# Side-chain substitutions in a minibinder against a host attachment protein

The target was a host attachment protein from Rhodobacterales, possibly a single domain of it. Its binding site combined residues from loops, strands and helices, offering hydrophobic side chains, charged groups and exposed backbone.

Target sequence: MKPIKTLVLLADDAEARLFENHGPGKGLTEIEDLAVSVLGDKAGSGFADRTGRNSAAPGMAQHGVADQAEAEDDQSRKAFVRAVLAETEGRFADGGFDRFVIAAAPRTLGVLREQMPAALKKALVVDVAKDYLKLTAAEVVEHLADEIVL

Starting minibinder, 74 residues: MSDELRRLFGYFIAEAERRGDLGRGDPMYYAAEFETFARDLAGGFDNPDYQRFRREYKMKDVLADLRQYLREQQ

Here is the predicted structure of the unmutated complex.
């Protein structure tokens, strides 16, 4: 018998972590290269090109241009989520996964659900409107225990 | 265990038997398959019946009930 494989995505609008489960009761193992590979530096050159190559430290806002900065931040957040979902879909297919799980704060979860490709949407069994990005793999399993067997 | 879960477990096991998928008797395996079965039976993740099911039942409680159901079938 083939074990049921589950892919778990944790995300907000700037970070993403992927975990895999290789069967019921096996827990989660993090897929670490997602955290460095999902940024759209090849496709999204907007902010970095205009303000410098090193992508200035986040958290700065300019008075007088806040509406434009918010619009550009919204586009960047949606582009980030779209890139994360594209990478996730590729790994889902390549890894032979059967189930998909997402956890994210409510706003990010909404964007994830809106942008989710059909293959991931079909496999989705659990969504959780909570930000679990700071948890260890074991803690994520504990927080998901009421929802899904991992 | 609720009457709803008992009926769903019955349908689940009968379907697994028809597919020839009953093999191990491992409740953890059945719990993982049961979620997918329940979602698909309800008509998909976004179907209100599936979302109600997720609100009303915790998977650890469902697993305990499934273990009880399987013992009763022996």
């Amino acid at each position: 018998m083939k074990p049921i494989k589950t892919l778990v995505l944790l995300a907000d609008d700037a970070e993403a972590r992927l975990f895999e489960n290789h069967g019921p009761g096996k827990g989660l193992t993090e897929i670490e290269d997602l955290a460095v590979s999902v940024l759209g530096d090849k496709a999204g050159s907007g902010f970095a090109d205009r303000t410098g190559r090193n992508s200035a430290a986040p958290g700065m806002a300019q008075h007088g241009v806040a509406d434009q900065a918010e619009a550009e931040d919204d586009q960047s957040r949606k582009a980030f989520v779209r890139a994360v979902l594209a990478e996730t879909e590729g790994r889902f297919a390549d890894g032979g996964f059967d189930r998909f799980v997402i956890a994210a704060a409510p706003r990010t979860l909404g964007v994830l659900r809106e942008q989710m490709p059909a293959a991931l949407k079909k496999a989705l069994v659990v969504d959780v409107a909570k930000d679990y990005l700071k948890l260890t793999a074991a803690e994520v399993v504990e927080h998901l225990a009421d929802e899904i067997v991992l | 265990m609720s009457d709803e879960l008992r009926r769903l477990f019955g349908y689940f096991i009968a379907e697994a038997e028809r597919r020839g998928d009953l093999g191990r008797g491992d409740p953890m395996y059945y719990a993982a398959e049961f979620e997918t079965f329940a979602r698909d039976l309800a008509g998909g993740f976004d179907n209100p019946d599936y979302q109600r099911f997720r609100r009303e039942y915790k998977m650890k409680d469902v697993l305990a009930d499934l273990r009880q159901y399987l013992r009763e079938q022996q």

The binder's second helix lay against target Ile4, Pro24 and Arg99. Its end, the following loop and the third helix met the target stretch from Lys122 to Asp127, while the start of the fourth helix met target Asp146 to Ile148.

Each mutant was compared with the working design, meaning the best one up to that point. All structures and outcomes here were computed, and no affinity was measured.

## 1. Met59→Gly

Binder Met59, in the fourth helix, rested against target Glu147 and Ile148 and shared a backbone hydrogen bond with Asp146. The substitution was predicted to destabilize binding and was dropped. The mutant could not be placed reliably on the target. Glycine removes the packing side chain and tends to loosen helices, and either effect may have contributed.

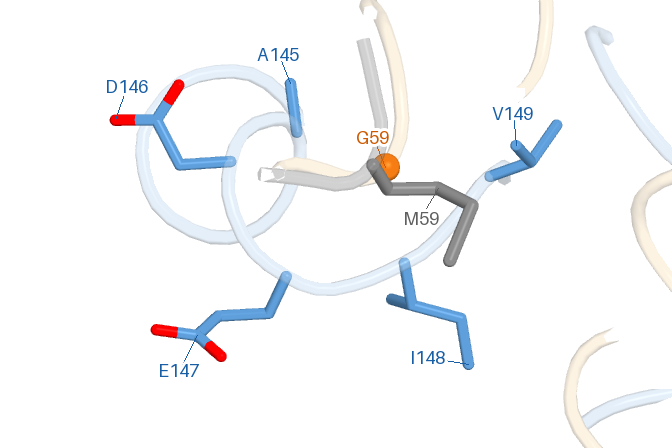
Met59→Gly, with the old side chain in gray, the new residue in orange and target Ala145 to Val149 in blue. In every panel, a dashed line is a polar contact in that particular model; the discussion ignores those that don't recur across predictions.

## 2. Ala32→Tyr/Phe45→Met

Binder Ala32, in the second helix, grazed target Ile4, Pro24 and Arg99, while the loop residue Phe45 lay across target Leu124 to Asp127. The pair gave a far worse predicted binder and was discarded. No dependable pose emerged. Tyrosine may have crowded the interface, or methionine may have covered less surface than the ring, but the effects could not be separated.

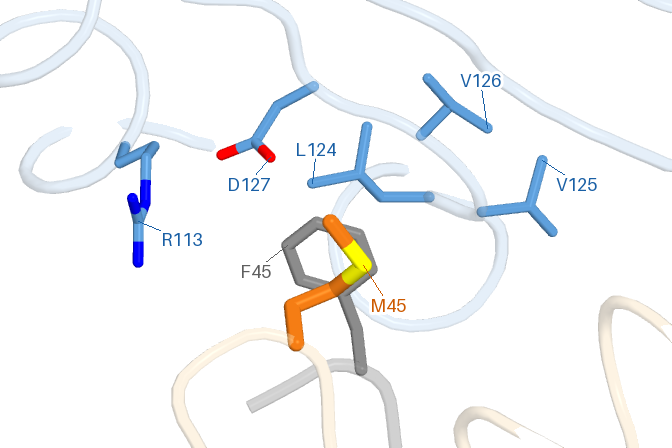
Phe45→Met beside target Arg113 and Leu124 to Asp127.

## 3. Tyr50→Ser

From the third helix, binder Tyr50 hydrogen-bonded to the backbone of target Val125. Predicted affinity was reduced, so the starting sequence remained the working design. The bound arrangement was uncertain, although serine's hydroxyl was probably too close to its own helix to reach Val125.

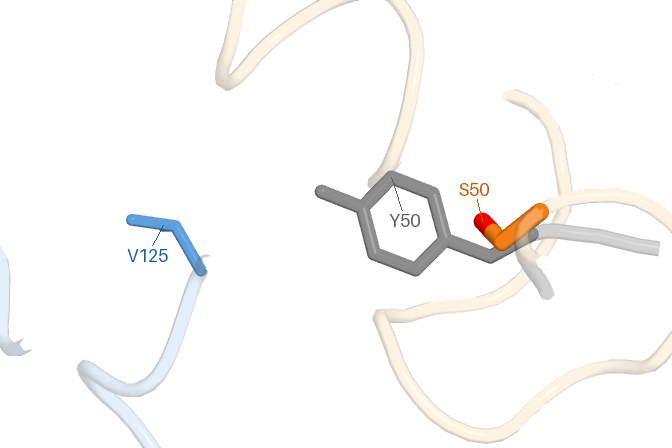
Tyr50→Ser beside target Val125.

## 4. Tyr29→Asn/Tyr30→Met

In the second helix, binder Tyr29 brushed target Met1, Lys2 and Pro24, and Tyr30 had no consistent partner. Carrying both substitutions, the binder was greatly improved in predicted binding and became the working design.

Asn29 settled against target Pro3 and Ile4 and hydrogen-bonded to the Ile4 backbone, while Met30 made no lasting contact. Elsewhere, binder Thr36 met target Arg99, binder Arg54 bonded to the Glu147 backbone, and binder Met28 left Val149. A short amide plausibly suited the target's N-terminal backbone better than a bulky ring, but neither substitution was tested alone.

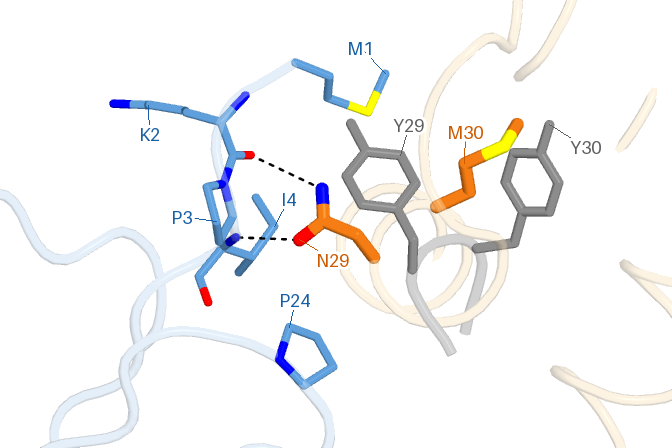
Tyr29→Asn/Tyr30→Met with target Met1 to Ile4 and Pro24.

## 5. Ala38→Val

Binder Ala38 sat in the second helix without a regular target contact. Valine was computed to stabilize binding and was carried forward. It found no target partner either, so the contacts did not explain the gain. Better packing within the binder was one possibility.

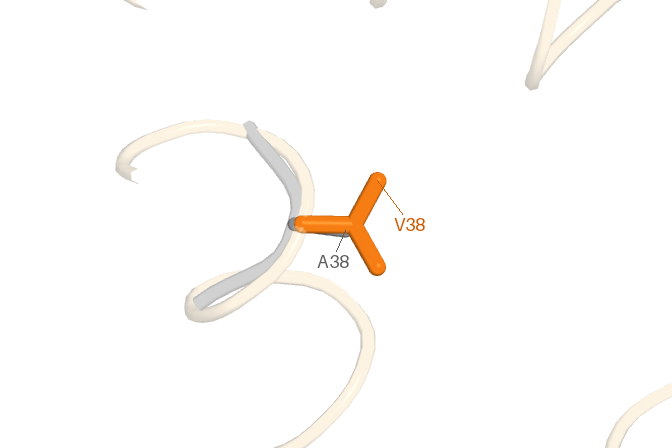
Ala38→Val, with no target residue near enough to draw.

## 6. Glu35→Gln

Binder Glu35, also in the second helix, formed a salt bridge with target Arg99 and leaned on Val125. Glutamine made a better predicted binder and joined the working design.

Gln35 hydrogen-bonded to target Arg99 and the Glu147 backbone. Binder Arg54 picked up a salt bridge and a backbone bond to target Asp127, as in the starting design. Binder Asn29 lost a bond to the Lys2 backbone, and binder Thr36 and Arg39 stopped packing against Arg99 and Ala123, respectively. An amide can donate as well as accept hydrogen bonds, which probably let glutamine link an arginine and a backbone carbonyl as glutamate could not.

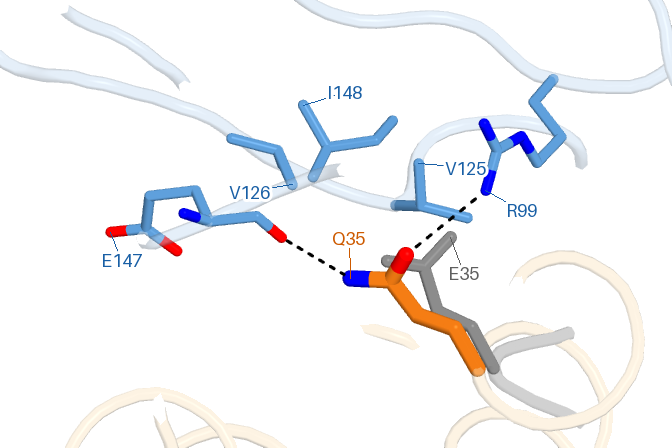
Glu35→Gln among target Arg99, Val125, Val126, Glu147 and Ile148.

## 7. Arg54→Met

In the third helix, binder Arg54 formed salt bridges with target Asp127 and Glu147 and bonded to the Asp127 backbone. Predicted affinity was essentially unchanged, and arginine stayed. Met54 simply rested on Glu147. Exposed salt bridges often yield little net energy because water competes for the charges, which may explain the tolerance.

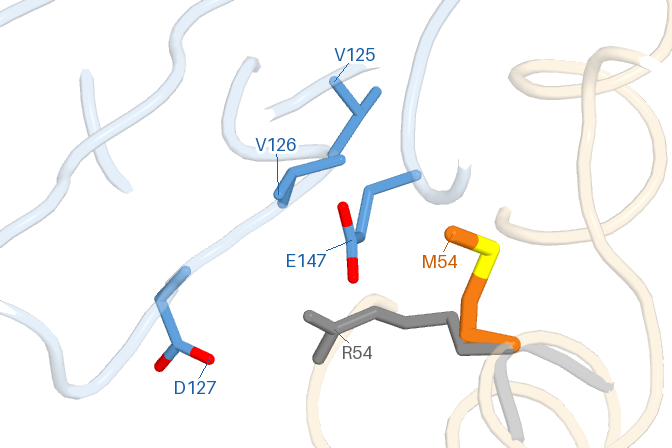
Arg54→Met near target Val125 to Asp127 and Glu147.

## 8. Glu33→Ile

Binder Glu33, in the second helix, lay against target Ile4. With isoleucine, the binder was about unchanged in modelled binding, and the mutant was set aside. Ile33 touched the same residue, while binder Asn29 regained its bond to the Lys2 backbone and binder Thr36 its contact with Arg99. Glutamate's methylene groups apparently supplied enough packing already.

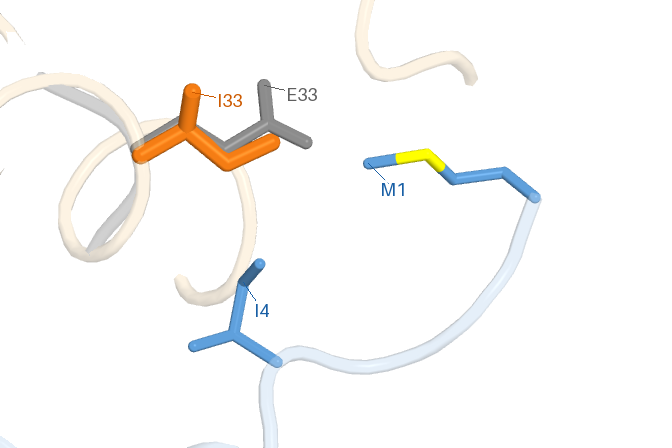
Glu33→Ile beside target Met1 and Ile4.

## 9. Asp46→Glu

The binder's loop residue Asp46 formed a salt bridge with target Arg113. The substitution was predicted to be neutral for binding and was not kept. Glu46 made the same bridge, suggesting that the flexible arginine accommodated either length of acid.

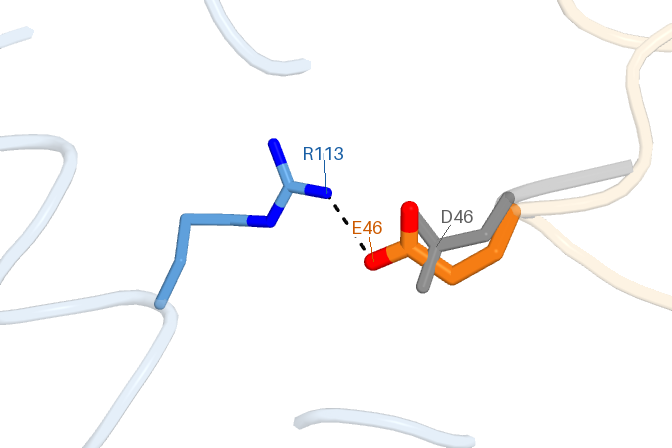
Asp46→Glu beside target Arg113.

## 10. Pro27→Glu

Binder Pro27 began the second helix and had no persistent target contact. Glutamate brought no real change in predicted binding, so proline remained. Glu27 did not engage the target either, which was probably why it mattered little.

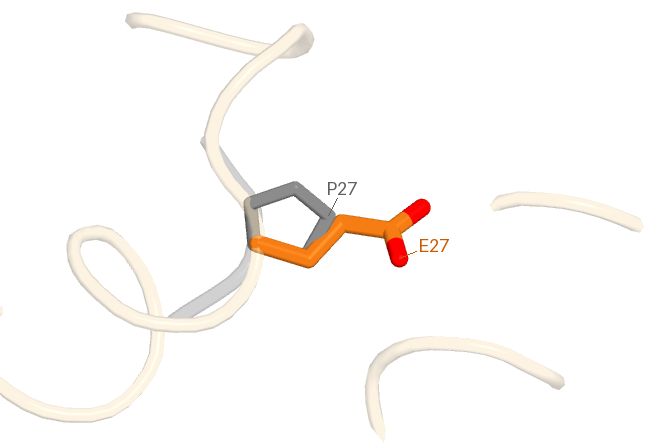
Pro27→Glu, with no target residue close enough to show.

## 11. Tyr50→Thr

In the working design, binder Tyr50 both packed against target Val125 and bonded to its backbone. Computed affinity was about the same with threonine, and tyrosine was retained.

Thr50 had no stable target contact, so the hydrogen bond seemed dispensable here. The earlier serine result therefore could not simply mean that this position needed a long side chain. The substitutions adopted since may have cushioned the loss, but both residue and background differed between the two mutants.

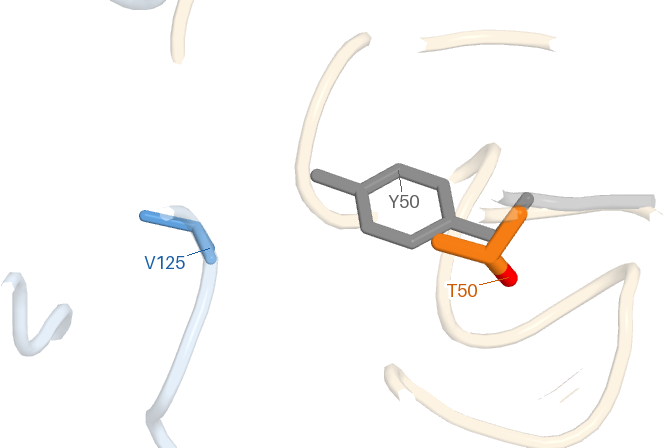
Tyr50→Thr beside target Val125.

## 12. Asp26→Pro

Binder Asp26, in the loop before the second helix, only skimmed target Met1. Carrying proline, the binder was effectively unchanged in predicted binding, and the working design stood. Pro26 had no regular partner, and the faint contact it gave up had probably contributed little.

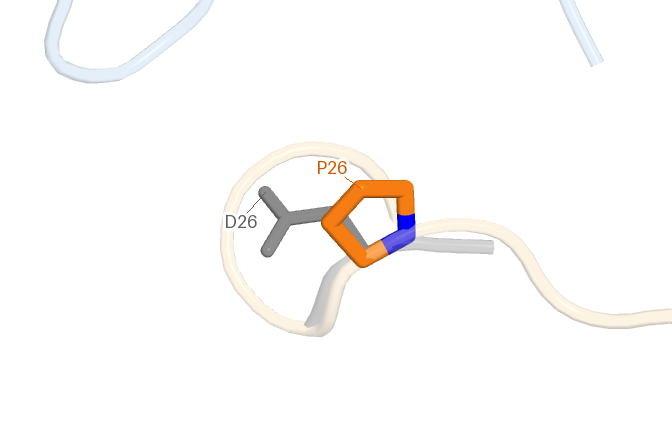
Asp26→Pro, with no target residue within drawing range.

## 13. Gly25→Lys

In the same loop, binder Gly25 made marginal contact with target Met1. The computed verdict was neutral for binding, and glycine stayed. Lys25 did pack against Met1, but contact with a presumably mobile chain end may have been worth little.

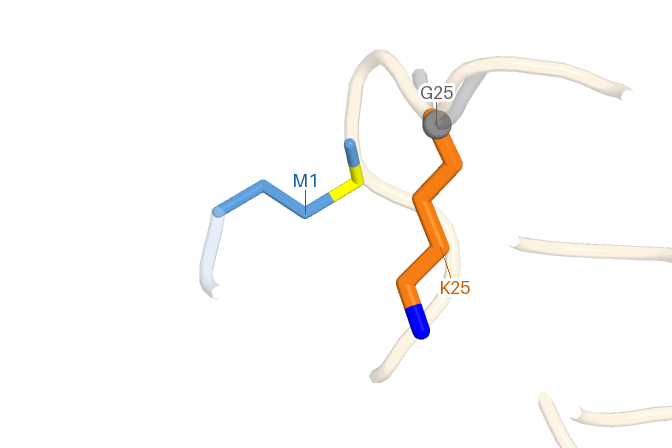
Binder Gly25→Lys beside target Met1.

## 14. Phe45→Lys/Met59→Lys

Binder Phe45 covered target Arg113 and Leu124 to Asp127, while binder Met59 lay on Glu147 and Ile148 and kept its backbone bond to Asp146. The two lysines made a far worse predicted binder and were rejected. No trustworthy pose was obtained. Putting charges at hydrophobic packing positions, one beside target Arg113, was probably costly, although neither lysine could be blamed individually.

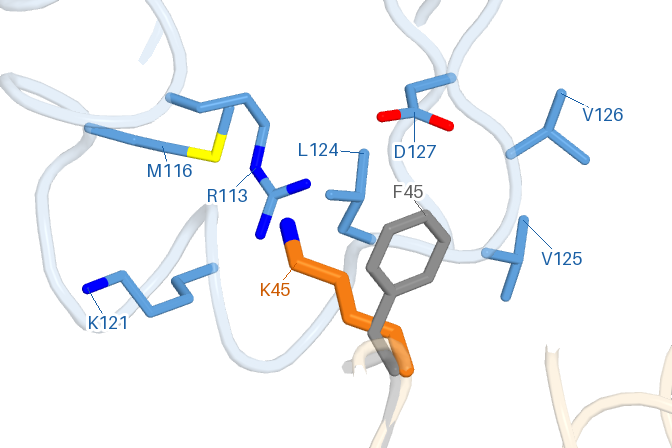
Phe45→Lys laid onto the working design's pose, with target Arg113, Met116, Lys121 and Leu124 to Asp127.

## 15. Gln35→Tyr

Binder Gln35 linked target Arg99 and the Glu147 backbone through hydrogen bonds. Predicted affinity was sharply reduced by tyrosine, so glutamine was kept.

Tyr35 made neither bond and only grazed Glu147. Binder Met59 gained contact with target Val149, but binder Met28 and Lys58 lost their packing against target Gly25 and Asp146, respectively. The large, rigid ring probably could not reproduce the amide's geometry and shifted the surrounding interface.

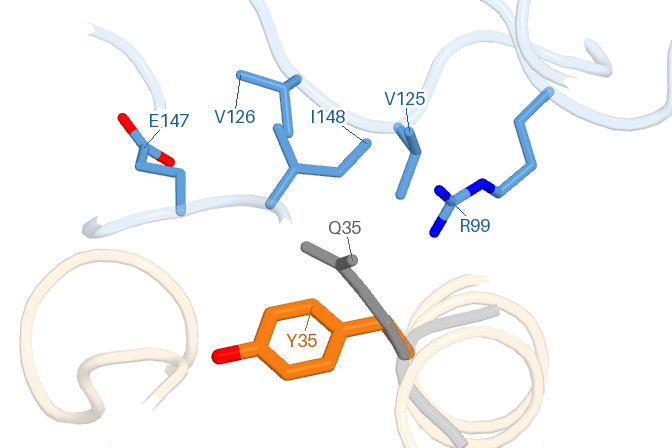
Gln35→Tyr among target Arg99, Val125, Val126, Glu147 and Ile148.

## 16. Ala32→Leu/Phe45→Tyr

Binder Ala32 rested on target Ile4, and binder Phe45 on Arg113 and Leu124 to Asp127. Carrying this pair, the binder was impaired in predicted binding, and neither substitution was adopted.

Leu32 reached target Ile4, Pro24, Arg99 and Val149, and its backbone bonded to Arg99. Tyr45 kept the ring's packing and added hydrogen bonds to the backbone and side chain of Asp127, while binder Met28 lost target Gly25. These mostly richer contacts did not explain the decline. Crowding by leucine or the cost of partly burying a hydroxyl might have done so.

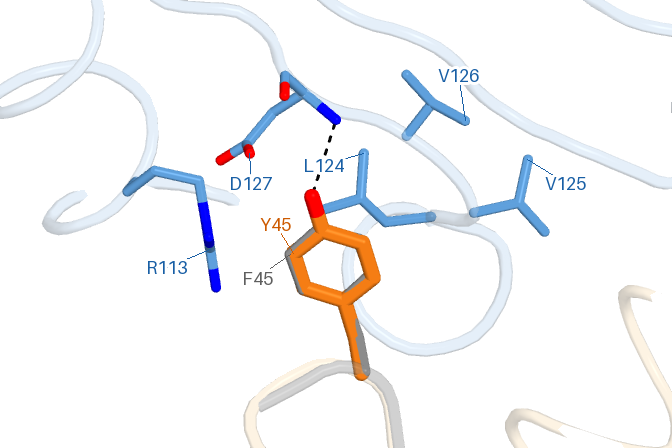
Phe45→Tyr beside target Arg113 and Leu124 to Asp127.

## 17. Asp46→Glu/Asn47→Ala

Binder Asp46 paired with target Arg113, and its loop neighbour Asn47 had no consistent target contact. The mutant was predicted to be neutral for binding and was not carried forward. Glu46 preserved the salt bridge and Ala47 stayed unengaged, so the target probably met much the same surface.

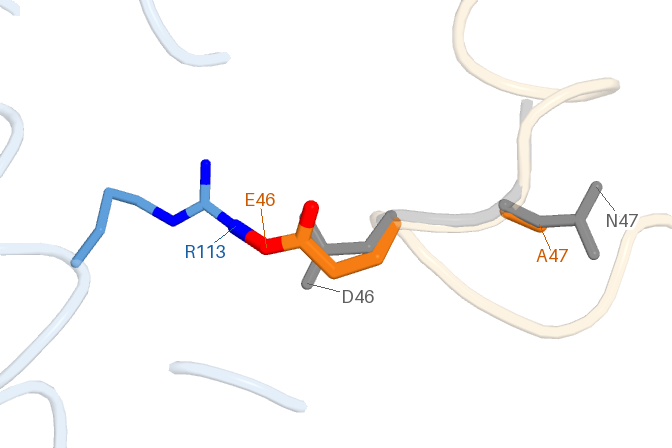
Asp46→Glu/Asn47→Ala with target Arg113.

## 18. Asn29→Ser/Met59→Asn

Binder Asn29 touched target Met1, Pro3 and Ile4 and bonded to the Ile4 backbone, while binder Met59 engaged Asp146 to Ile148. The pair gave a worse predicted binder and was dropped.

Ser29 merely brushed target Ile4 and Pro24. Asn59 kept methionine's contacts, adding packing against Asp146 and a bond to the Ala145 backbone. Binder Met28, Ala32 and Lys58 lost their packing against target Gly25, Ile4 and Asp146, respectively. A looser hold on the target's N-terminus was a plausible cause, though a polar residue at position 59 may also have cost something.

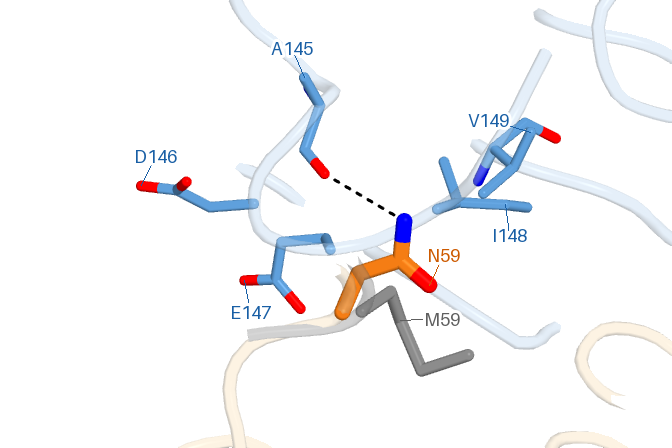
Met59→Asn beside target Ala145 to Val149.

## 19. Met28→Glu/Lys58→Arg

Binder Met28, in the second helix, lay on target Pro24 and Gly25, and the loop residue Lys58 packed and formed a salt bridge with target Asp146. Expected affinity was about unchanged, and the working design stayed. Glu28 made only glancing contact with the same loop, while Arg58 preserved both interactions with Asp146. Methionine's packing seemed of little consequence, unless the two substitutions offset each other.

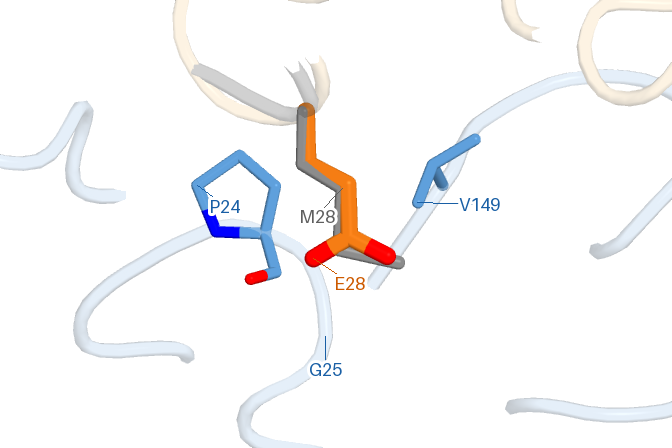
Met28→Glu near target Pro24, Gly25 and Val149.

## The resulting design

The best design overall was mutant 6, carrying Tyr29→Asn/Tyr30→Met/Glu35→Gln/Ala38→Val. It had a confidently modelled interface and was predicted to bind far better than the start.

Final sequence: MSDELRRLFGYFIAEAERRGDLGRGDPMNMAAEFQTFVRDLAGGFDNPDYQRFRREYKMKDVLADLRQYLREQQ

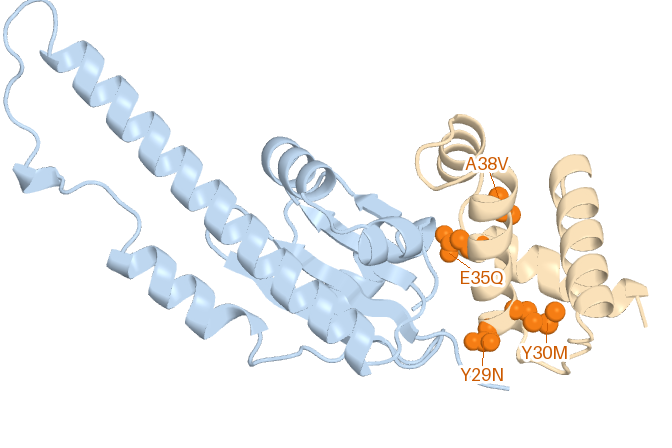
The whole final complex, with the target in pale blue, the binder in pale orange and the side chains that differ from the start as orange spheres.

## What this target wants from a binder

The predictions favored amides that reached exposed target backbone. The clearest case was binder Gln35, between target Arg99 and Glu147, which outranked both glutamate and tyrosine. Binder Asn29 at target Ile4 fitted the same pattern, though it was favored only as a pair with Met30. Valine at binder position 38 also helped, without a steady target contact.

They also favored keeping hydrophobic Phe45 over target Leu124 to Asp127, Met59 against target Glu147 and Ile148, and a small residue at binder position 32. The evidence for positions 32 and 45 came entirely from double mutants. Either acid served at binder position 46 opposite target Arg113, and either lysine or arginine appeared to serve at 58 opposite Asp146. Binder positions 25 to 28, 33, 47 and 54 tolerated the substitutions tried.

The predictions argued against tyrosine at binder position 35, glycine at 59, lysines at both 45 and 59, serine at 29 together with asparagine at 59, and enlarging Ala32 while replacing Phe45. Serine at 50 was unfavorable in the starting design, although threonine was tolerated later. Extra contacts alone did not reliably improve predicted binding.